# Changes to an antibody Fv against ribosomal protein uL24

The target, bacterial large ribosomal subunit protein uL24: MRRIRKGDAVAVISGAHKGATGKVLEVLVAKNRVRIEGVATVKRHLKPGRDQKVPQGGIIEKFGTIHMSNVLPIDPSTNKPTRVGFKTLEDGRKVRIAKRSGETLAE

The starting Fv: VH: QITLKESGPTLVKPTQTLTLTCTFSGFSISTDPVGISWIRQPPGKALEWLALILWNDNKYNNPSLKSRLTVTKDTSKNQVVLTMTNMDPVDTATYYCARVNPVYGLDYWGQGTLVTVSS VL: DIQMTQSPSSLSTSVGDRVTITCRASQGIDDDLAWYQQKPGKAPKLLIYEASSLQSGVASRFSGSGSGTDFTFTISSLQPEDVATYFCQQDYGGSYTFGQGTKLEIK

Computed backbone of the complex, before any changes:
Amino acid sequence: MRRIRKGDAVAVISGAHKGATGKVLEVLVAKNRVRIEGVATVKRHLKPGRDQKVPQGGIIEKFGTIHMSNVLPIDPSTNKPTRVGFKTLEDGRKVRIAKRSGETLAE
Amino acid sequence: QITLKESGPTLVKPTQTLTLTCTFSGFSISTDPVGISWIRQPPGKALEWLALILWNDNKYNNPSLKSRLTVTKDTSKNQVVLTMTNMDPVDTATYYCARVNPVYGLDYWGQGTLVTVSS
Amino acid sequence: DIQMTQSPSSLSTSVGDRVTITCRASQGIDDDLAWYQQKPGKAPKLLIYEASSLQSGVASRFSGSGSGTDFTFTISSLQPEDVATYFCQQDYGGSYTFGQGTKLEIK
């Protein structure tokens, strides 16, 4: 069961992007990295016709990846980065919990 | 550039309801997992936390004032609104809004607005 | 509710002196403590977060230490521009509490 999932609200707790926050757009499991909306932003110049999503070209923004060791989910009850525990519910489902508060993290 | 600014009446009468607006720029409370907190300071006295609203619409009020406080957000306008009922002269204070960053805490503050409660 | 007791309430000392301010929490708050500087007529400024981490752009003469219930804020060599009121603040859990403040003056 993974600590960080696509869609999580996360904070960068160390490294060059410490203090940055955002939603996880992609989890790169093999590389132990995540892509976070609005974090590690670079601008790329695209020529017209080069990219099907931006046929007119221009300047676009892309988000780099951050190593998972530098990232924690945000506990919604405290608004603080949290270590993750796991709990099995009475119906047998496993959920992530914020370790200090015990609050369930969103699926 | 991150900025916050408090706006609203500077004079209210006892028993009236105070409504203050925090207008901010340089971040979004709908897409950035951050929050806005209201803090007040009576002249010459300590800071008192009032309320907090998070990006996910979770809200927390100071327990000693909680029935008097309502906090809401309008993410399309980059605004957070504090409403405080039944104002009394002891509520005379400078009112601040500040950003809540999950790592740093209250990292950016507005300049504050003085609200005087007097007949 | 977590009470924060700050000591001393006022302090008068000389330029170049070491300044120490303490803060005690009524229960354990781990390292969820911040220190703020407030100059007359201004909003508070965050100096220290997570009990001991220096905020970006803050002079290295400021430091913090402690965990649990007992916390210390230090100015290693007092400068004239450090005349201010200093506040500790806990952010453990979902509510915040400020200490009553320490007014720092130069003799």
């Amino acid at each position: 069961m993974r600590r960080i999932r696509k869609g999580d609200a996360v904070a960068v707790i160390s490294g060059a992007h410490k203090g940055a926050t955002g939603k996880v757009l992609e989890v790169l499991v093999a590389k132990n990295r995540v892509r976070i909306e609005g974090v590690a932003t670079v601008k790329r110049h695209l020529k017209p016709g080069r990219d099907q999503k931006v046929p007119q070209g221009g300047i676009i923004e892309k988000f780099g990846t951050i190593h998972m060791s530098n990232v924690l989910p945000i506990d919604p009850s405290t608004n603080k980065p949290t270590r993750v525990g796991f709990k099995t519910l009475e119906d047998g489902r496993k959920v992530r919990i914020a370790k200090r508060s015990g609050e369930t993290l969103a699926e | 550039q991150i900025t916050l600014k408090e706006s609203g009446p500077t004079l209210v009468k006892p028993t009236q309801t105070l409504t203050l607006t925090c207008t901010f720029s340089g971040f979004s409370i709908s897409t950035d997992p951050v929050g806005i907190s209201w803090i007040r300071q009576p002249p010459g006295k300590a800071l008192e936390w009032l309320a907090l609203i998070l990006w996910n619409d979770n809200k927390y009020n100071n327990p000693s004032l909680k029935s008097r406080l309502t906090v809401t957000k309008d993410t399309s306008k980059n605004q957070v609104v504090l409403t405080m009922t039944n104002m009394d002269p002891v509520d005379t204070a400078t009112y601040y809004c500040a950003r809540v960053n999950p790592v740093y805490g209250l990292d950016y503050w507005g300049q504050g607005t003085l609200v005087t409660v007097s007949s | 509710d977590i009470q924060m007791t700050q000591s001393p309430s006022s302090l008068s000392t000389s330029v170049g002196d070491r300044v120490t301010i303490t803060c005690r929490a009524s229960q354990g708050i781990d390292d969820d403590l911040a220190w703020y500087q407030q100059k007359p007529g201004k909003a508070p400024k965050l100096l220290i977060y997570e009990a001991s981490s220096l905020q970006s752009g803050v002079a290295s003469r400021f430091s913090g230490s402690g965990s649990g219930t007992d916390f210390t804020f230090t100015i290693s060599s007092l400068q004239p521009e450090d005349v201010a009121t200093y506040f500790c603040q806990q952010d453990y859990g979902g509510s915040y509490t400020f200490g009553q403040g320490t007014k720092l003056e130069i003799k």

The site combined target strand residues, including Gly19, Thr21 and Ile74, with a loop running from Pro76 to Pro81. Target Lys18, Lys80 and Arg100 supplied positive charge, and Glu103 negative charge.

Binder residues are labelled VH or VL, and unlabelled residues belong to the target. Numbering is sequential along each chain. All structures and effects here were predicted, and none was measured.

## VL Y49W

Tryptophan replaced framework residue VL Tyr49, which lay against Lys18 and hydrogen-bonded to it. The result was a large predicted loss. No reliable complex emerged, though the bulkier indole may have fitted poorly beside the lysine.

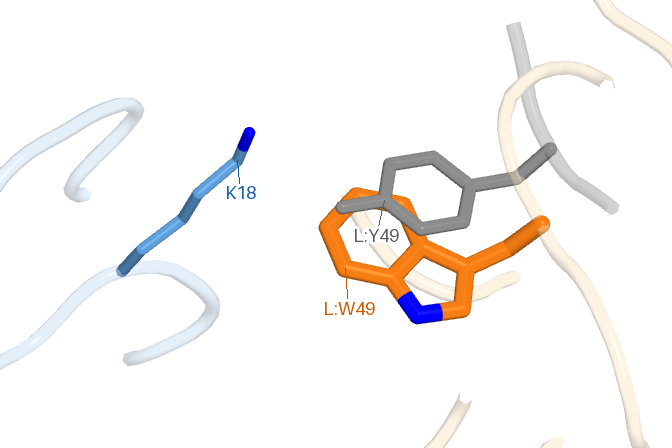
VL Y49W beside Lys18, with the old side chain gray, the new one orange and the target residue blue. Here and below, any dashes link polar atoms that lie close in one sampled model; the text goes by what most predictions agree on, which may be fewer bonds.

## VL D91Q

VL Asp91 in CDR-L3, salt-bridged to Lys80, became glutamine. The score hardly moved. The amide hydrogen-bonded to Lys80, VL Glu50 gained a salt bridge to Lys18, and VL Asp32 lost its packing against Lys80. A charge at VL 91 appeared dispensable.

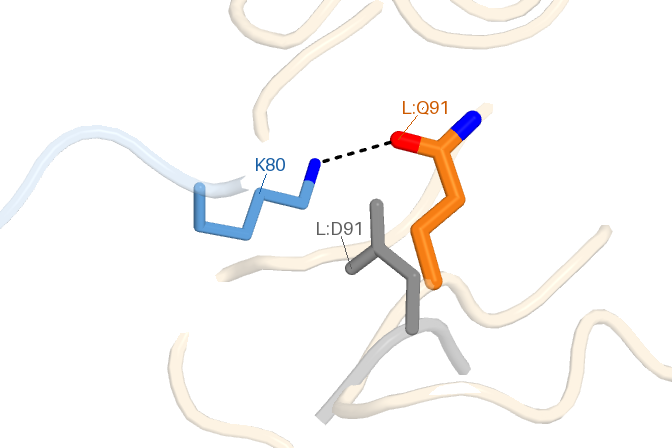
VL D91Q with target Lys80.

## VH N56S + VH V100Y + VL Y49A

VH Asn56 had grazed Pro76, VH Val100 had brushed Asn79, and VL Tyr49 had held Lys18. Changing them to serine, tyrosine and alanine gave a mutant inferior by the score. Its placement was uncertain, and no single change could be blamed.

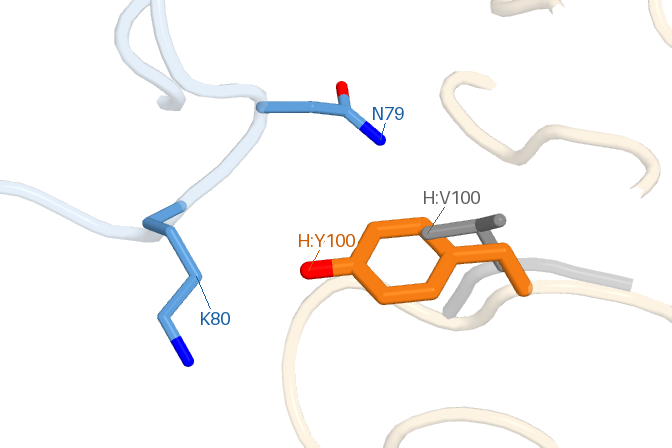
VH V100Y with target Asn79 and Lys80.

## VH L54M + VH P102L + VL Y49I

This mutant altered VH Leu54, which rested on Asn79, VH Pro102, which met Thr21, Ile74 and Asn79, and VL Tyr49 beside Lys18. A large predicted loss followed, with no dependable pose. All the replacements were hydrophobic, suggesting that greasiness alone could not substitute for the original shapes.

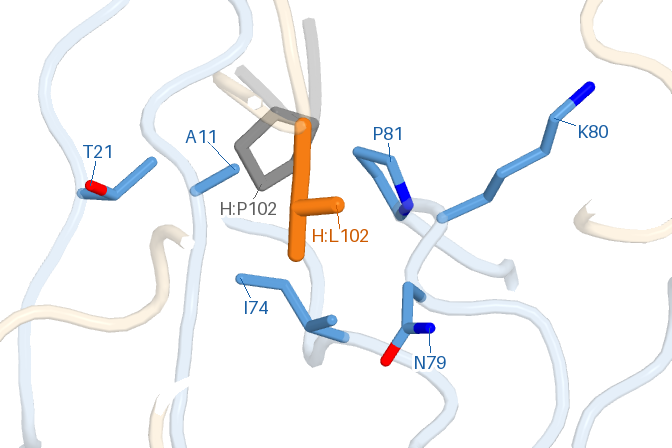
VH P102L among target Ala11, Thr21, Ile74, Asn79, Lys80 and Pro81.

## VH Y60K

VH Tyr60 in CDR-H2, which leaned on Ser77 and hydrogen-bonded to its backbone, became lysine. This was a predicted gain and became the best design so far. Lysine kept the hydrogen bond without the packing. The ring seemed unnecessary, although the contacts did not explain the improvement.

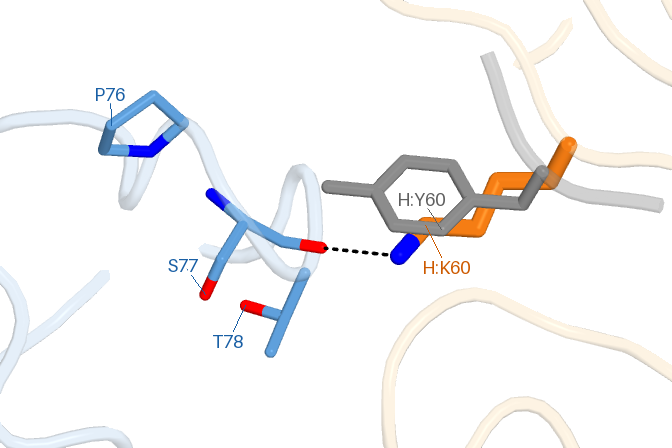
VH Y60K beside target Pro76, Ser77 and Thr78.

## VL G94K

Lysine was placed at VL Gly94, which had only skimmed Thr78. The mutant scored about level with the best design so far and was not kept. The lysine found no lasting partner, perhaps explaining the indifference. Elsewhere, VL Asp91 gained packing against Lys80 and VH Pro102 lost it against Pro81.

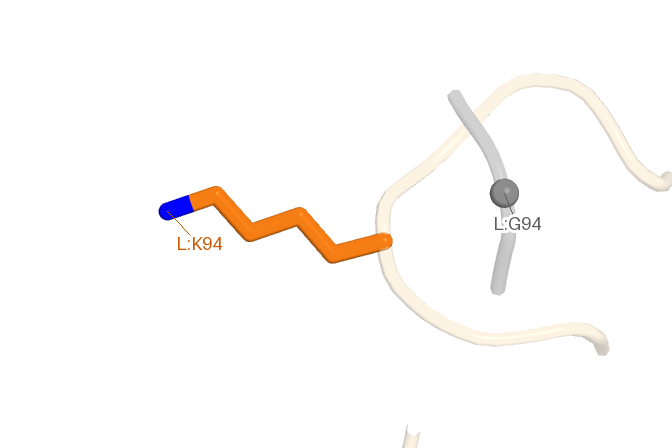
VL G94K, with the old binder laid onto the new pose and no target residue near enough to draw.

## VL D32I + VL Y49L

Aliphatic residues replaced VL Asp32, which lay against Lys80 and formed salt bridges with it and Arg100, and VL Tyr49, the partner of Lys18. The pair produced a predicted loss. VL Ile32 scarcely reached either basic residue and VL Leu49 made no stable contact, though VL Asp91 added a backbone hydrogen bond to Lys80. Stripping polar partners from the basic residues probably caused the decline.

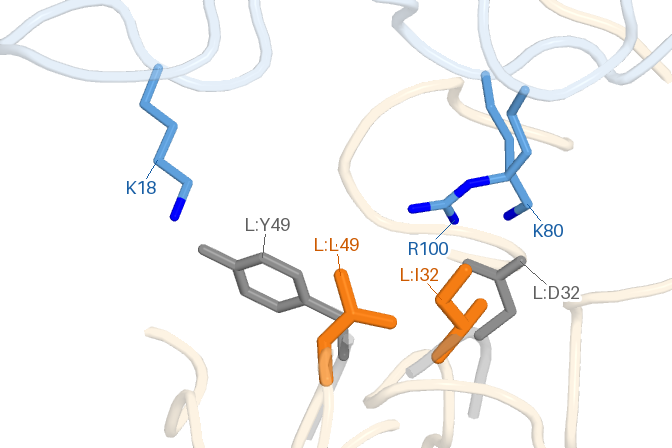
VL D32I + VL Y49L with target Lys18, Lys80 and Arg100.

## VH P102L

VH Pro102 in CDR-H3, nestled against Thr21, Ile74, Asn79 and Pro81, was now changed alone to leucine. The mutant was far inferior by the score and could not be placed reliably. Proline's compact ring probably both fitted this surface and shaped the loop. This change could have sufficed for the loss in the earlier mutant containing it.

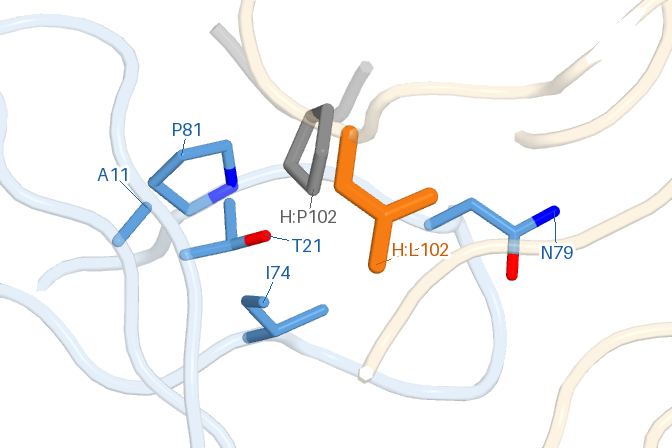
VH P102L among target Ala11, Thr21, Ile74, Asn79 and Pro81.

## VH V100I + VL G93K

VH Val100 and VL Gly93, in marginal contact with Asn79 and Thr78 respectively, became isoleucine and lysine. The mutant was superior by the score, and both changes were carried forward. The new residues touched the same partners just as lightly, so the contacts left the gain unexplained.

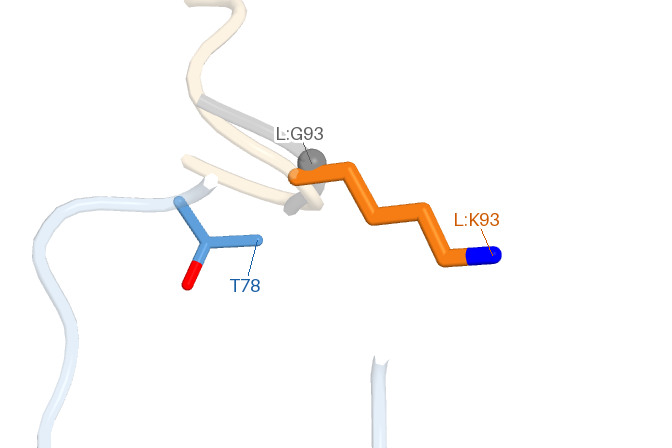
VL G93K near target Thr78.

## VH N58F

Phenylalanine replaced VH Asn58 in CDR-H2, which hydrogen-bonded to the Pro76 backbone. A predicted loss resulted. The ring settled against Ser77, but it could not form that bond, and its packing apparently did not compensate.

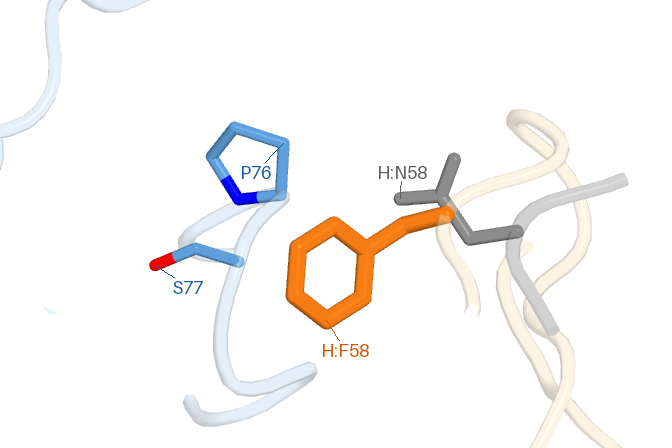
VH N58F with target Pro76 and Ser77.

## VH L54S + VL Y49F + VL D91S

These changes affected VH Leu54 against Asn79, VL Tyr49 against Lys18, and VL Asp91, paired with Lys80. There was no clear predicted gain or loss, and none was retained. The serines hydrogen-bonded to Asn79 and Lys80, while phenylalanine kept the Lys18 packing. VH Asn58 gained a bond to the Ser77 backbone, and VH Pro102 lost its packing on Asn79. Unless the other changes masked a cost, the ring of VL Tyr49 seemed more important than its hydroxyl.

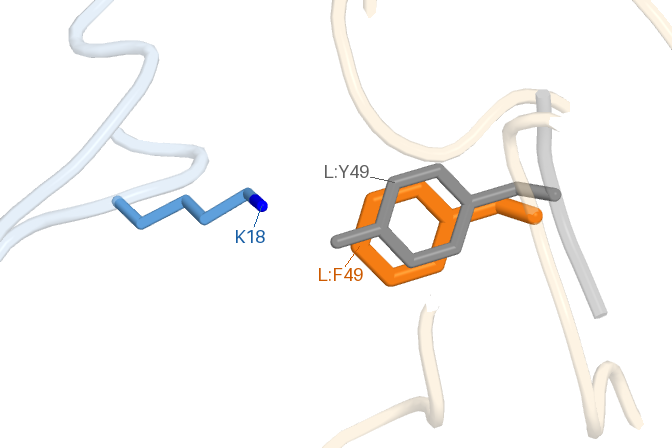
VL Y49F with target Lys18.

## VH V103A + VL D30Y

VH Val103, which covered Lys18 and Gly19, was shortened to alanine, while VL Asp30, at the fringe of Arg100, became tyrosine. The predicted loss was large, and no trustworthy pose was obtained. Reduced CDR-H3 packing was a plausible cause, but the tyrosine's effect could not be separated.

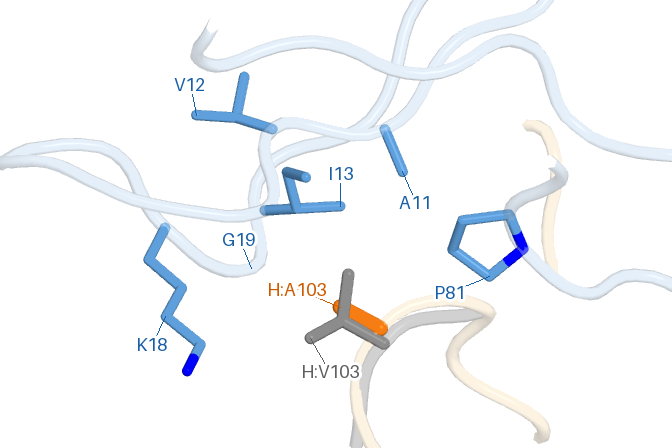
VH V103A among target Ala11, Val12, Ile13, Lys18, Gly19 and Pro81.

## VH N58R + VH N101H + VL D91G

VH Asn58 and VH Asn101 had hydrogen-bonded to the backbones of Pro76 and Gly19, and VL Asp91 had paired with Lys80. With arginine, histidine and glycine in their places, the mutant was superior by the score and became the best design so far.

VH Arg58 lay along Pro76 and formed a salt bridge with Glu103. VH His101 kept the Gly19 bond and added packing there, while VL Gly91 bonded to Lys80 through backbone. New hydrogen bonds joined VH Pro33 to Asn79 and VH Asn56 to Pro76, and VL Glu50 paired with Lys18. Packing was lost from VH Pro33 to Ala9 and Gly22, and from VH Val103 to Lys18. The wider polar network may have outweighed those losses, though no change could be credited alone.

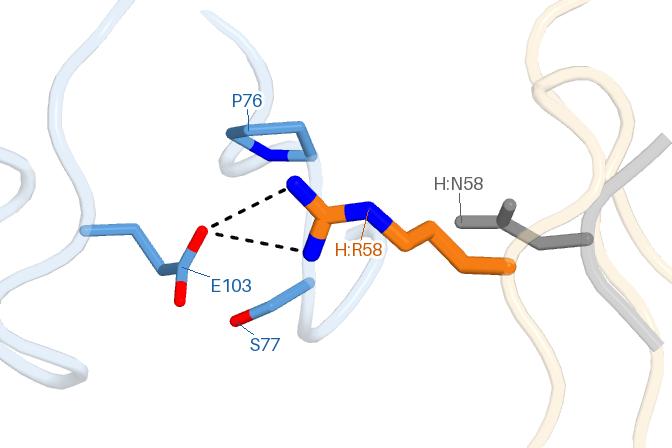
VH N58R with target Pro76, Ser77 and Glu103.

## VH I29L + VH W55F + VL D30E

Conservative changes were made at VH Trp55, which rested on Ile74 and Asn79, and at VH Ile29 and VL Asp30, neither then in steady target contact. The score was essentially unchanged, and the mutant was set aside. VH Leu29 still lacked a partner, VH Phe55 only grazed Asn79, and VL Glu30 formed a salt bridge with Arg100. That bridge may have offset the reduced packing.

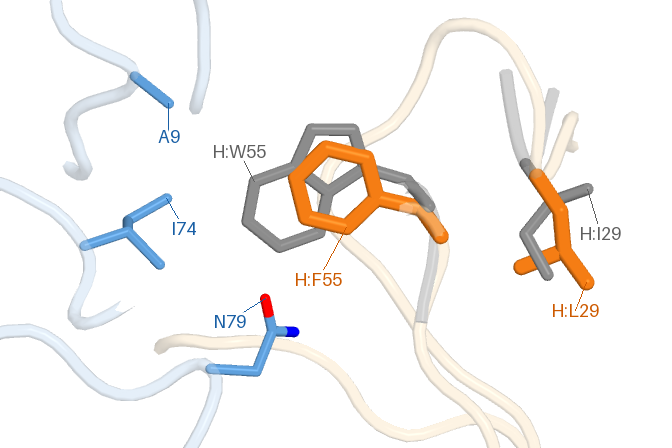
VH W55F + VH I29L with target Ala9, Ile74 and Asn79.

## VH N56M + VH R58V + VH K60L

Hydrophobic residues replaced VH Asn56 and VH Lys60, which bonded to the backbones of Pro76 and Ser77, and VH Arg58, which engaged Pro76 and Glu103. By the score, this mutant was far inferior. Its pose was unresolved, but none of the new side chains could supply those polar bonds, which probably mattered collectively.

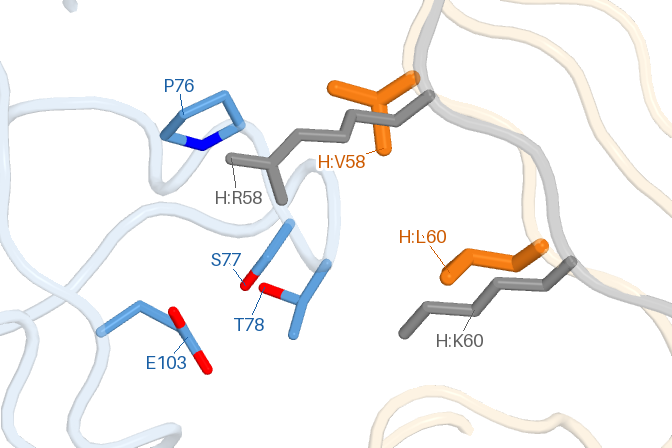
VH R58V + VH K60L with target Pro76, Ser77, Thr78 and Glu103.

## VL G91E

Glutamate replaced VL Gly91, which had a backbone hydrogen bond to Lys80. The change brought a predicted loss. Glutamate packed against Lys80 and formed a salt bridge, but VH Lys60 lost its Ser77 bond and VL Tyr92 its packing against Arg100. Accommodating the side chain may have shifted the interface at a cost greater than the bridge repaid.

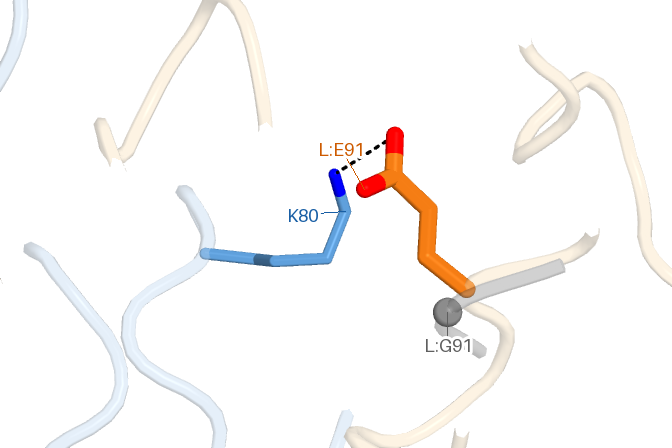
VL G91E with target Lys80.

## The final design and what the predictions favored

The best design overall: VH: QITLKESGPTLVKPTQTLTLTCTFSGFSISTDPVGISWIRQPPGKALEWLALILWNDRKKNNPSLKSRLTVTKDTSKNQVVLTMTNMDPVDTATYYCARIHPVYGLDYWGQGTLVTVSS VL: DIQMTQSPSSLSTSVGDRVTITCRASQGIDDDLAWYQQKPGKAPKLLIYEASSLQSGVASRFSGSGSGTDFTFTISSLQPEDVATYFCQQGYKGSYTFGQGTKLEIK

It carried VH N58R + Y60K + V100I + N101H and VL D91G + G93K. It was far superior to the start by the score, with a confidently modelled interface.

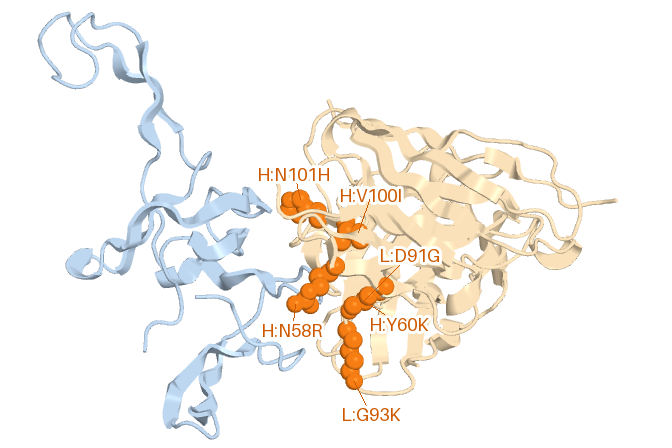
The whole final complex, with the target pale blue, the binder pale orange and side chains differing from the start as orange spheres.

The predictions favored close packing over Gly19, Thr21, Ile74 and Asn79. Compact VH Pro102 had the clearest support, with VH Pro33, Leu54, Trp55, His101, Val103 and Tyr104 completing that surface. Along Pro76 and Ser77, they favored hydrogen-bond donors at VH 56, 58 and 60, including an arginine able to reach Glu103.

Facing the target's basic residues, the preferred design had a tyrosine ring at VL 49 and an acid at VL 50 for Lys18, an acid at VL 32 for Lys80 and Arg100, and VL Tyr92 against Arg100. VL 91 needed no charge, and glycine outscored glutamate there.

The predictions disfavored leucine at VH 102, tryptophan at VL 49 and phenylalanine at VH 58 individually. They also disfavored combinations that made the polar CDR-H2 positions hydrophobic, put aliphatic residues at VL 32 or 49, or paired alanine at VH 103 with tyrosine at VL 30.